A phenylalanine juts from a helix of the target, a DUF7053 domain-containing protein from the fungal family Nectriaceae. The starting binder, a nanobody of 123 residues, surrounded that ring with side chains from its framework and all three CDR loops. The structures here, and the effect of every change, came from computer predictions rather than measurements.

Target sequence: MRSQYRFFISIPIPNTLPPEIVLNFIQTYTPTLQSNPVIADFTEKPTDINGITSDPFFGPPDNTLRTFEIHEVITLAPGLRKETRWPTVFQCTPHGIRSRANATAGIVVWAEWVVRPRQDSSSAGSPIEAGNTPSTERTLGEEWELYEEVTIEANRLVMPFVSRTSNDVHREICHKVLAEAMKGYVN

Starting nanobody: EVQLVESGGGLVKPGGSLRLSCAASGFTFSTYAMAWFRQAPGKEREFVSAIYDDGGTDYADSVKGRFTISRDNAKNSLYLQMNSLRAEDTAVYYCAAVRPLSKGGFSIDLAVWGQGTLVTVSS

Here is the predicted structure of the unmutated complex.
């Protein structure tokens, strides 16, 4: 008994940061992992091609496919930690990346990241984010945005807990990715 | 040994009230999210309510305004106050402990379930 929860994050790219710098940055893959606060470490592993060809989310296997084993550490009590390891697969797209994480407890996260021109109000085609704050921040005048669309699949019983903070976590990751791209660009 | 034991179920008339309890042992209760689920005869188990380690709560739409979840970390106990009970609230109610979600992360490992307590709402 599995269910899906879908949302998107849209963050304006500062006009001082070229969008191609952001695109190249996310296409190295690891910035999205380094910006995720629950990830303690990660190591590259061979990609399971059969697992990719069976998932229509991915395009045809190509030389941009990369697989990382994620190491997550959670402190349950003072001196008591739980450690888990799970795979994330990345693939480049013309304007971004796509990824799938097979996390613990049968949770699957598909994400697509896109660097794209920002849409104005007269041509708005983006879905409304579920559970997000009011969108008063959209008046900044920036020309480009970092967009992430996320689909989470999990057992229906665990979905309320998975979805409670997922929007905020992904929004924080997106902001941190842009901040790190800017630091690398101006230094 | 990790255990959750529910109590407080019973027979009640429509419009009545019941208070469920869940006694927990064998883990650091205060660091876990705690939840109630229920399963009516012939139906899938469904979410009822959750209370998190930071005191935040969530409710299924079908019980909002009628049910109140609470916890007492000193007594390792979880509670569900059920008011304005209806026939469709008839179910076995389960207590669950859920791995805490930190502000910066999410990882769920639903580790522990209770055995359940039966609530029957009938004239």

Residues are numbered sequentially along each chain, without an antibody numbering scheme. A script chose the changes and applied them to the best design so far, called the reference.

The first trial was Y52M, in the binder's CDR2. The tyrosine lay against that phenylalanine, target F161, and against R164 one helical turn along. The predicted verdict was an impaired binder. The variant could not be placed reliably on the target, so the reason is an inference: a flat ring probably covers a phenylalanine and an arginine better than a flexible methionine does.

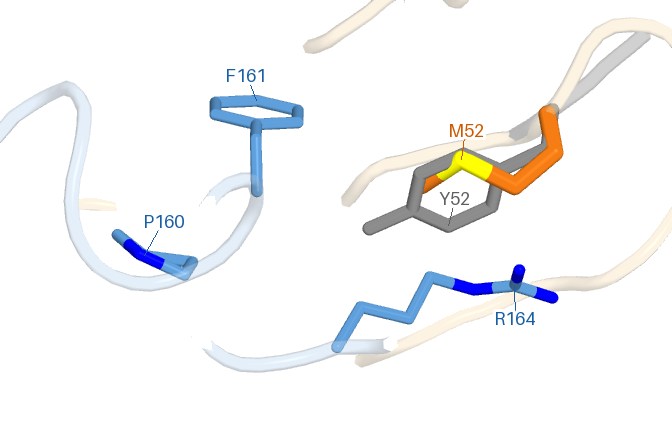
Y52M laid onto the earlier pose, with the old side chain gray, the new one orange, and target P160, F161 and R164 blue. Dashes in these pictures mark polar contacts in a single prediction; the discussion ignores those that don't recur across predictions.

Next came Y52E+G104I, which replaced the same tyrosine along with a CDR3 glycine that grazed target V169. Computed affinity was reduced, and no dependable pose emerged. Glutamate could in principle pair with target R164, but it offers F161 little, while isoleucine restricts a loop where glycine bends freely. Either change may have been responsible.

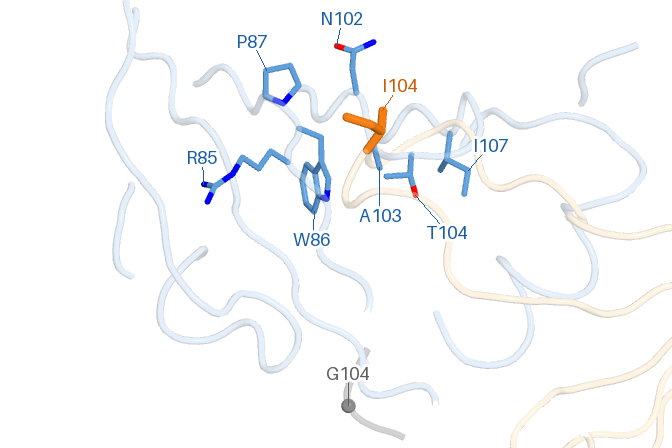
G104I laid onto the earlier pose, near target W86, A103, T104 and I107.

V98G removed a CDR3 side chain that rested on target F161. The binder's modelled hold loosened, and its position became uncertain. Glycine likely left a gap beside the ring and made the base of the loop floppier.

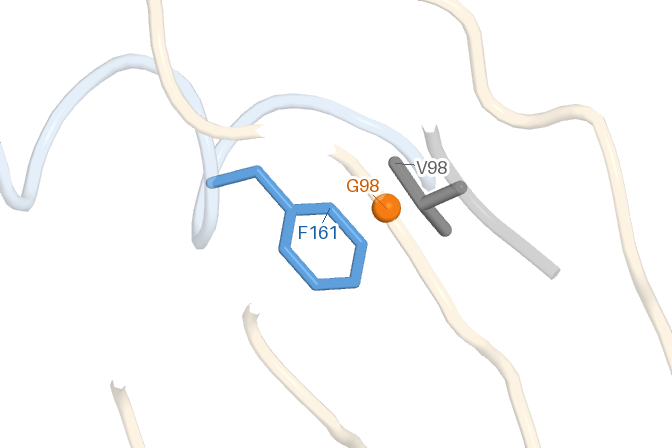
V98G beside target F161.

G104S+I108G changed the glycine near target V169 and a CDR3 isoleucine that pressed against target F161 and V162. The prediction was a probable impairment, with no trustworthy complex to inspect. Losing the isoleucine's hydrophobic surface was a plausible cause, though this trial alone could not separate the changes.

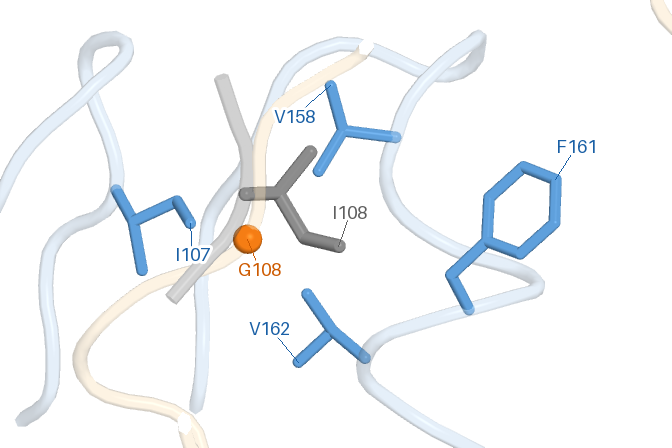
I108G with target I107, V158, F161 and V162.

G104S was then tried alone, at that same glancing contact with target V169. The computed verdict was a roughly equivalent binder, and the starting design remained the reference. The serine made a backbone hydrogen bond with target H170, without evident benefit. Its tolerance here points to I108G as the likely problem in the previous trial.

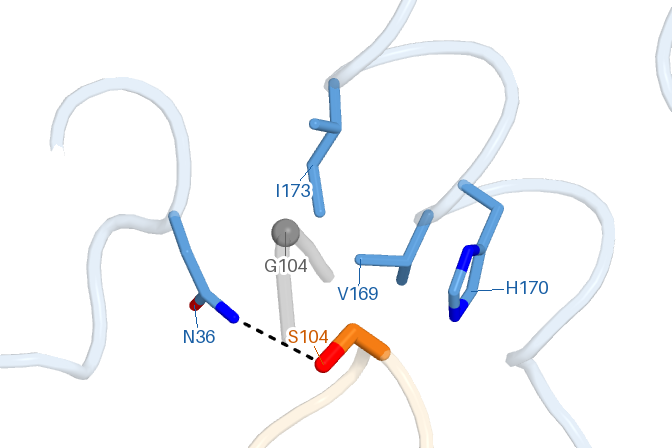
G104S near target V169, H170 and I173, with the old binder laid onto the new pose.

Y52W put a larger aromatic group where the binder's tyrosine met target F161 and R164. Predicted affinity fell, and the variant found no convincing pose. An aromatic ring was apparently not sufficient, so tyrosine's size or its hydroxyl may matter too.

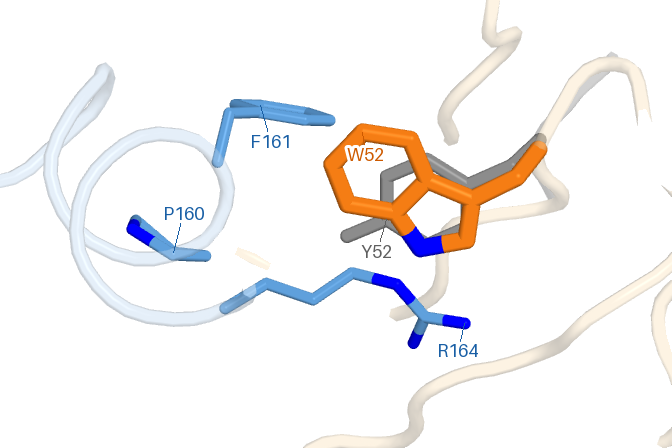
Y52W beside target P160, F161 and R164.

Y52V+D58N altered that tyrosine together with a CDR2 aspartate that formed a salt bridge with target R164. The expected hold on the target loosened. The new contacts could not be read reliably, but valine is short and asparagine is neutral, so the pair probably gave up both ring packing and charge attraction.

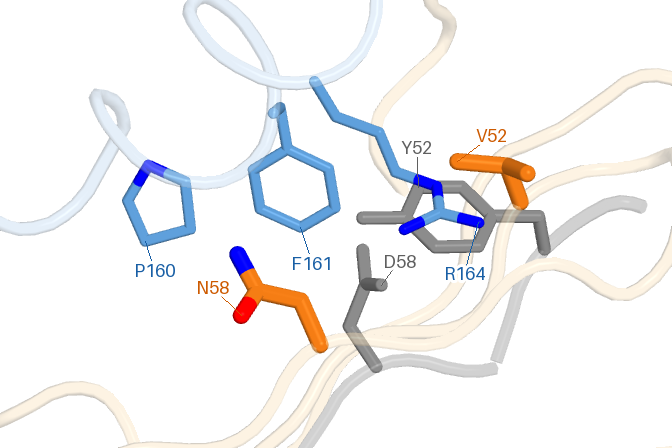
Y52V+D58N with target P160, F161 and R164.

S107K changed a CDR3 serine that hydrogen bonded to E72 and T104 on the target's strands. It was predicted to be a large impairment, and no clear binding arrangement remained. Lysine beside a glutamate looks attractive on paper, but the serine probably occupied a tight polar space with no room for a long, charged chain.

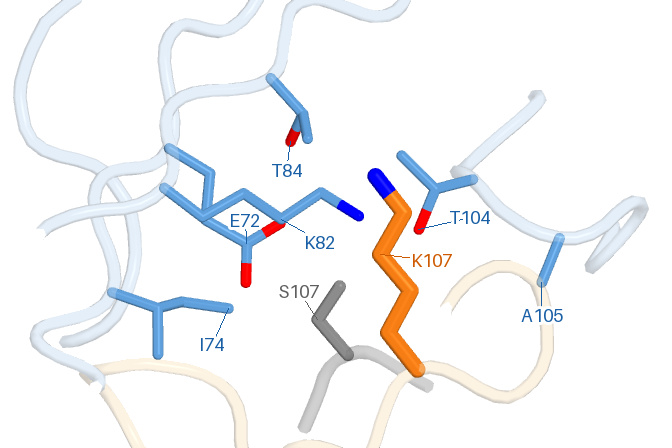
S107K laid onto the earlier pose, among target E72, K82, T84 and T104.

V98F enlarged the binder valine that touched target F161. The modelled verdict was an impaired binder, without a settled pose. Since glycine had also fared worse, this position seems to need a side chain big enough to reach the target's ring yet small enough to leave it room.

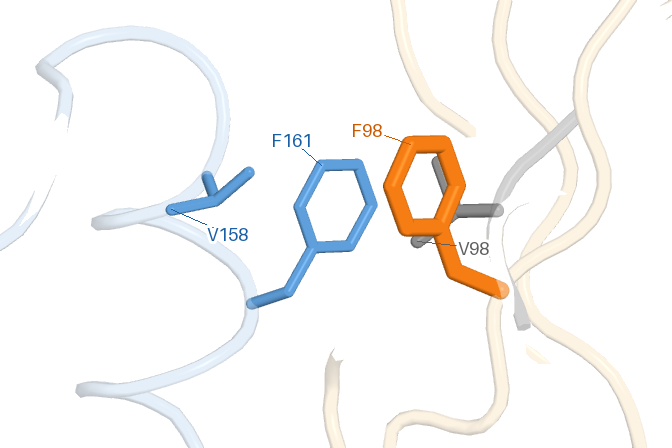
V98F next to target V158 and F161.

A35F+S102M replaced a CDR1 alanine that sat against target F161 and a CDR3 serine that only brushed target V38. Affinity was predicted to drop, and the binder's placement was unreliable. Crowding around F161 is a reasonable guess, although the methionine may have contributed.

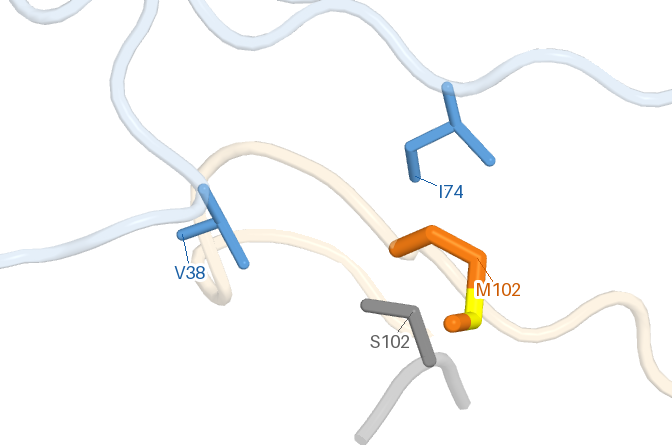
S102M laid onto the earlier pose, near target V38 and I74.

A35W changed only that alanine beside target F161. The computed hold loosened, with no well-defined complex. The binder's small methyl group probably forms part of the hollow that receives the target's ring, and tryptophan, like phenylalanine before it, would fill that hollow.

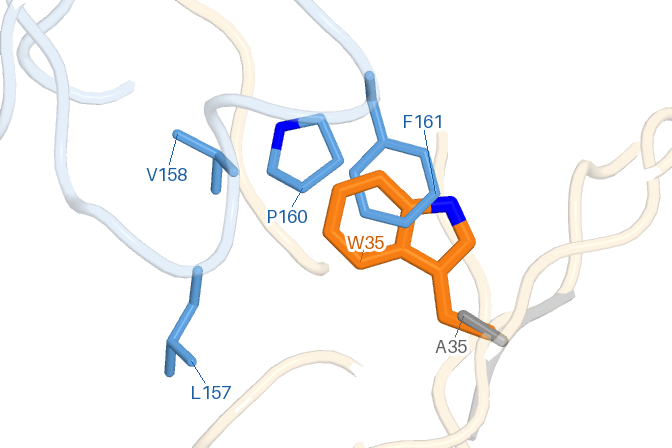
A35W laid onto the earlier pose, with target L157, V158, P160 and F161.

Y52D swapped the tyrosine lying on target F161 and R164 for a short acid. It came out as a probable impairment in the prediction, again lacking a credible pose. A negative charge near the arginine apparently could not replace the tyrosine's fit, which no substitute had matched, alone or in a pair.

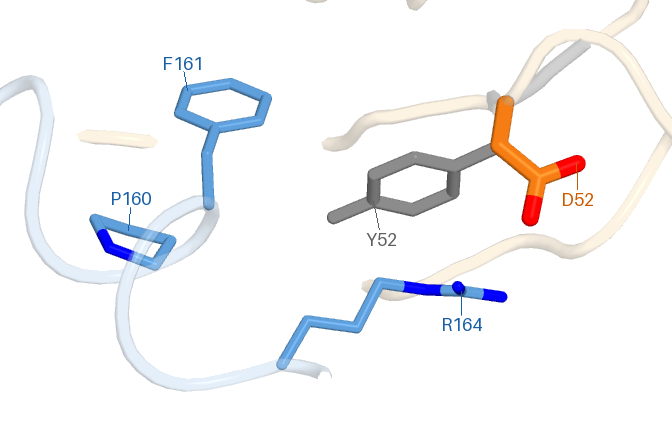
Y52D laid onto the earlier pose, beside target P160, F161 and R164.

K103R+F106L changed two lightly engaged CDR3 residues: the lysine skimmed target V169, and the phenylalanine made only faint contact with target V38, E72 and H170. The predicted verdict was an improved binder, and this variant became the reference. Binder R103 lay along target V169 and formed a salt bridge with E172. Binder L106 nestled against target W86, A103 and V109, with a backbone hydrogen bond to T104. Leucine may fit a hydrophobic recess that the rigid ring could not enter, and arginine's broad charged tip suits a glutamate. Neither change was tried alone, so the credit belongs to the pair.

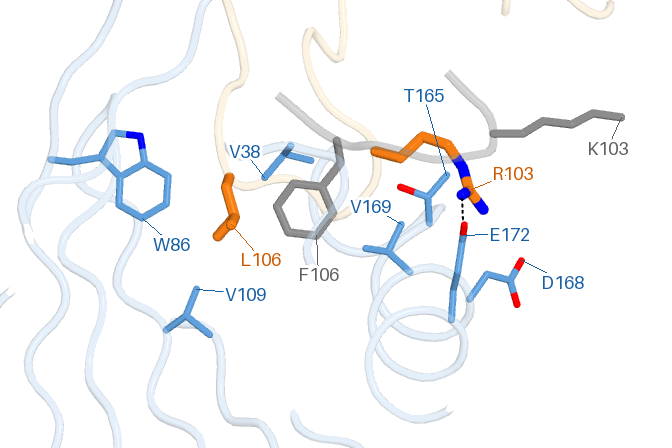
K103R+F106L with target W86, V109, V169 and E172, the old binder laid onto the new pose.

L106R+S107T replaced that leucine, seated against target W86, A103 and V109, and the adjacent serine, which hydrogen bonded to target E72. Modelled affinity was greatly reduced, and no reliable pose was found. Burying arginine in a greasy recess would be costly, and threonine's extra methyl may also have crowded the serine's spot.

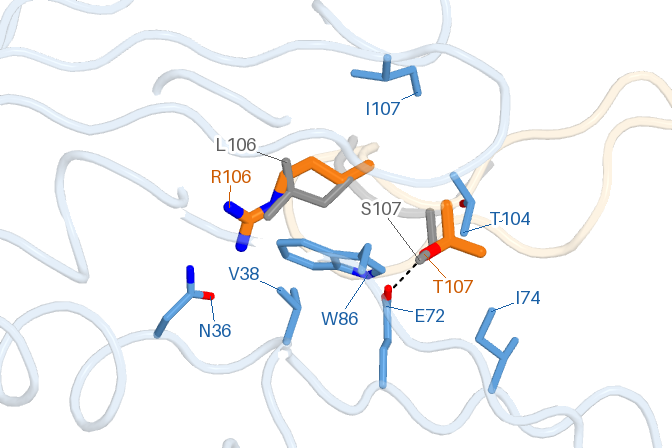
L106R+S107T among target V38, E72, W86 and T104.

L110I exchanged a CDR3 leucine, in contact with target L157 and V158, for its isomer. The predicted hold tightened greatly, and the change joined K103R+F106L in the reference. Isoleucine touched the same target residues, so the local contacts do not explain the gain. Elsewhere, binder T28 met target A77, binder T31 hydrogen bonded to the backbone of target L76, and binder E44 formed a salt bridge with target R156. The bridge from binder D109 to target K82 was lost. Branching closer to the backbone may have subtly changed how the whole nanobody sat.

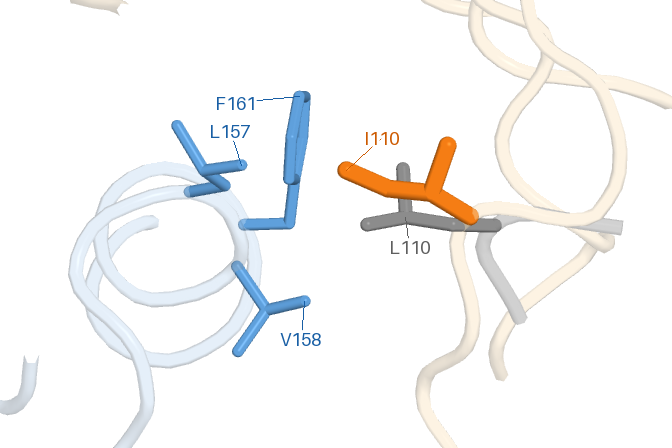
L110I beside target L157, V158 and F161.

T31H+D58Y changed the CDR1 threonine bonded to the backbone of target L76 and the CDR2 aspartate paired with target R164. The computed result was a large impairment. The histidine made no consistent contact, and the tyrosine leaned on target P160 in place of the salt bridge. Binder T28 and S102 lost their packing against target A77 and V38, respectively, and binder R45 lost a backbone hydrogen bond to target R156. Bulky rings were probably poor substitutes for short, well-placed polar groups, though the blame cannot be divided between them.

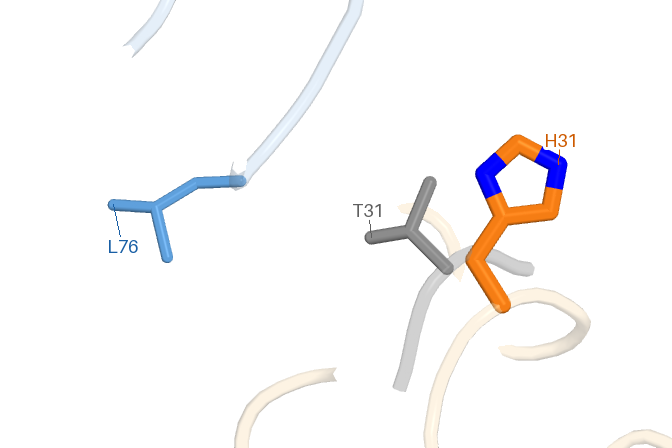
T31H near target L76.

T31V+L106D replaced the same threonine at target L76, plus the leucine that lay against target W86, A103 and V109 and made a backbone hydrogen bond to E72. The predicted verdict was a severely impaired binder. Valine, shaped like threonine but lacking its hydroxyl, kept no stable contact. The aspartate still touched target V109 and hydrogen bonded to H170, but left W86 and A103. Binder S107 regained a hydrogen bond to target T104, while binder T28, P100 and R103 lost their respective contacts with target A77, L76 and T165. The new hydrogen bonds presumably could not offset a charge in the hydrophobic recess, the missing hydroxyl, or both.

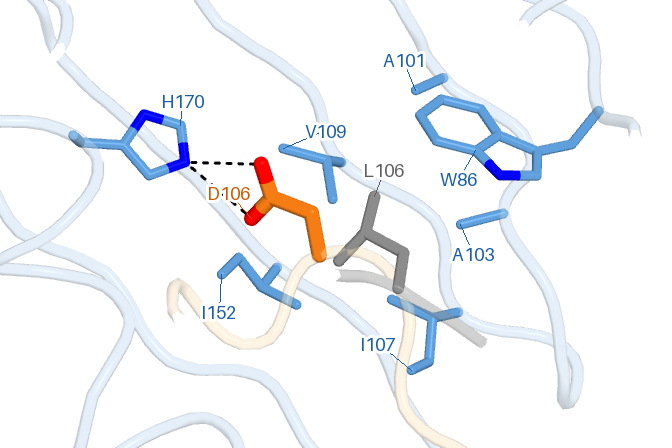
L106D among target W86, A103, V109 and H170.

The best design overall carried K103R+F106L+L110I. It ranked far above the start in predicted binding, and its interface was modelled with confidence.

Final sequence: EVQLVESGGGLVKPGGSLRLSCAASGFTFSTYAMAWFRQAPGKEREFVSAIYDDGGTDYADSVKGRFTISRDNAKNSLYLQMNSLRAEDTAVYYCAAVRPLSRGGLSIDIAVWGQGTLVTVSS

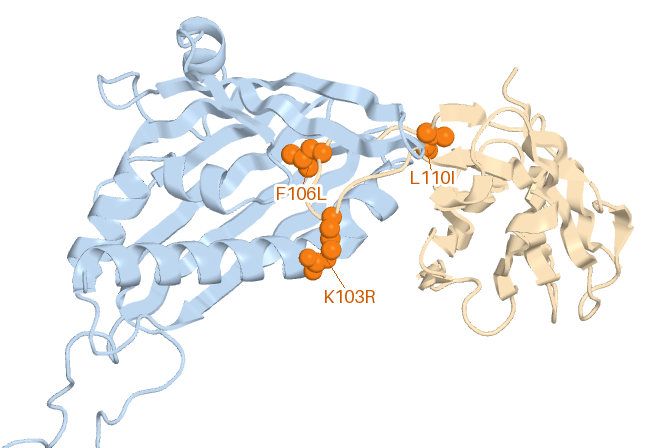
The final complex, with the target pale blue, the binder pale orange, and side chains that differ from the start as orange spheres.

Against this target, the predictions favor a closely sized hollow for F161, lined by binder A35, F37, F47, A50, Y52, V98 and I108. That means a small residue at 35, tyrosine at 52, a medium hydrophobe at 98 and probably a substantial one at 108. Next door, target L157 and V158 favor isoleucine over leucine at binder position 110, the only gain traced to a single change. The patch formed by target W86, A103 and V109 appears to suit leucine at binder position 106.

Around this core, the favored designs keep well-matched polar groups: binder D54 and D58 facing target R164, binder R103 reaching target E172, a small serine at 107 beside target E72, and a threonine at 31 for the backbone of target L76. Much of that evidence comes from paired changes, and D54 was never varied. The predictions argue against crowding or emptying the hollow around F161, putting a long charged side chain at binder position 107 and, less directly, placing a charge of either sign at 106.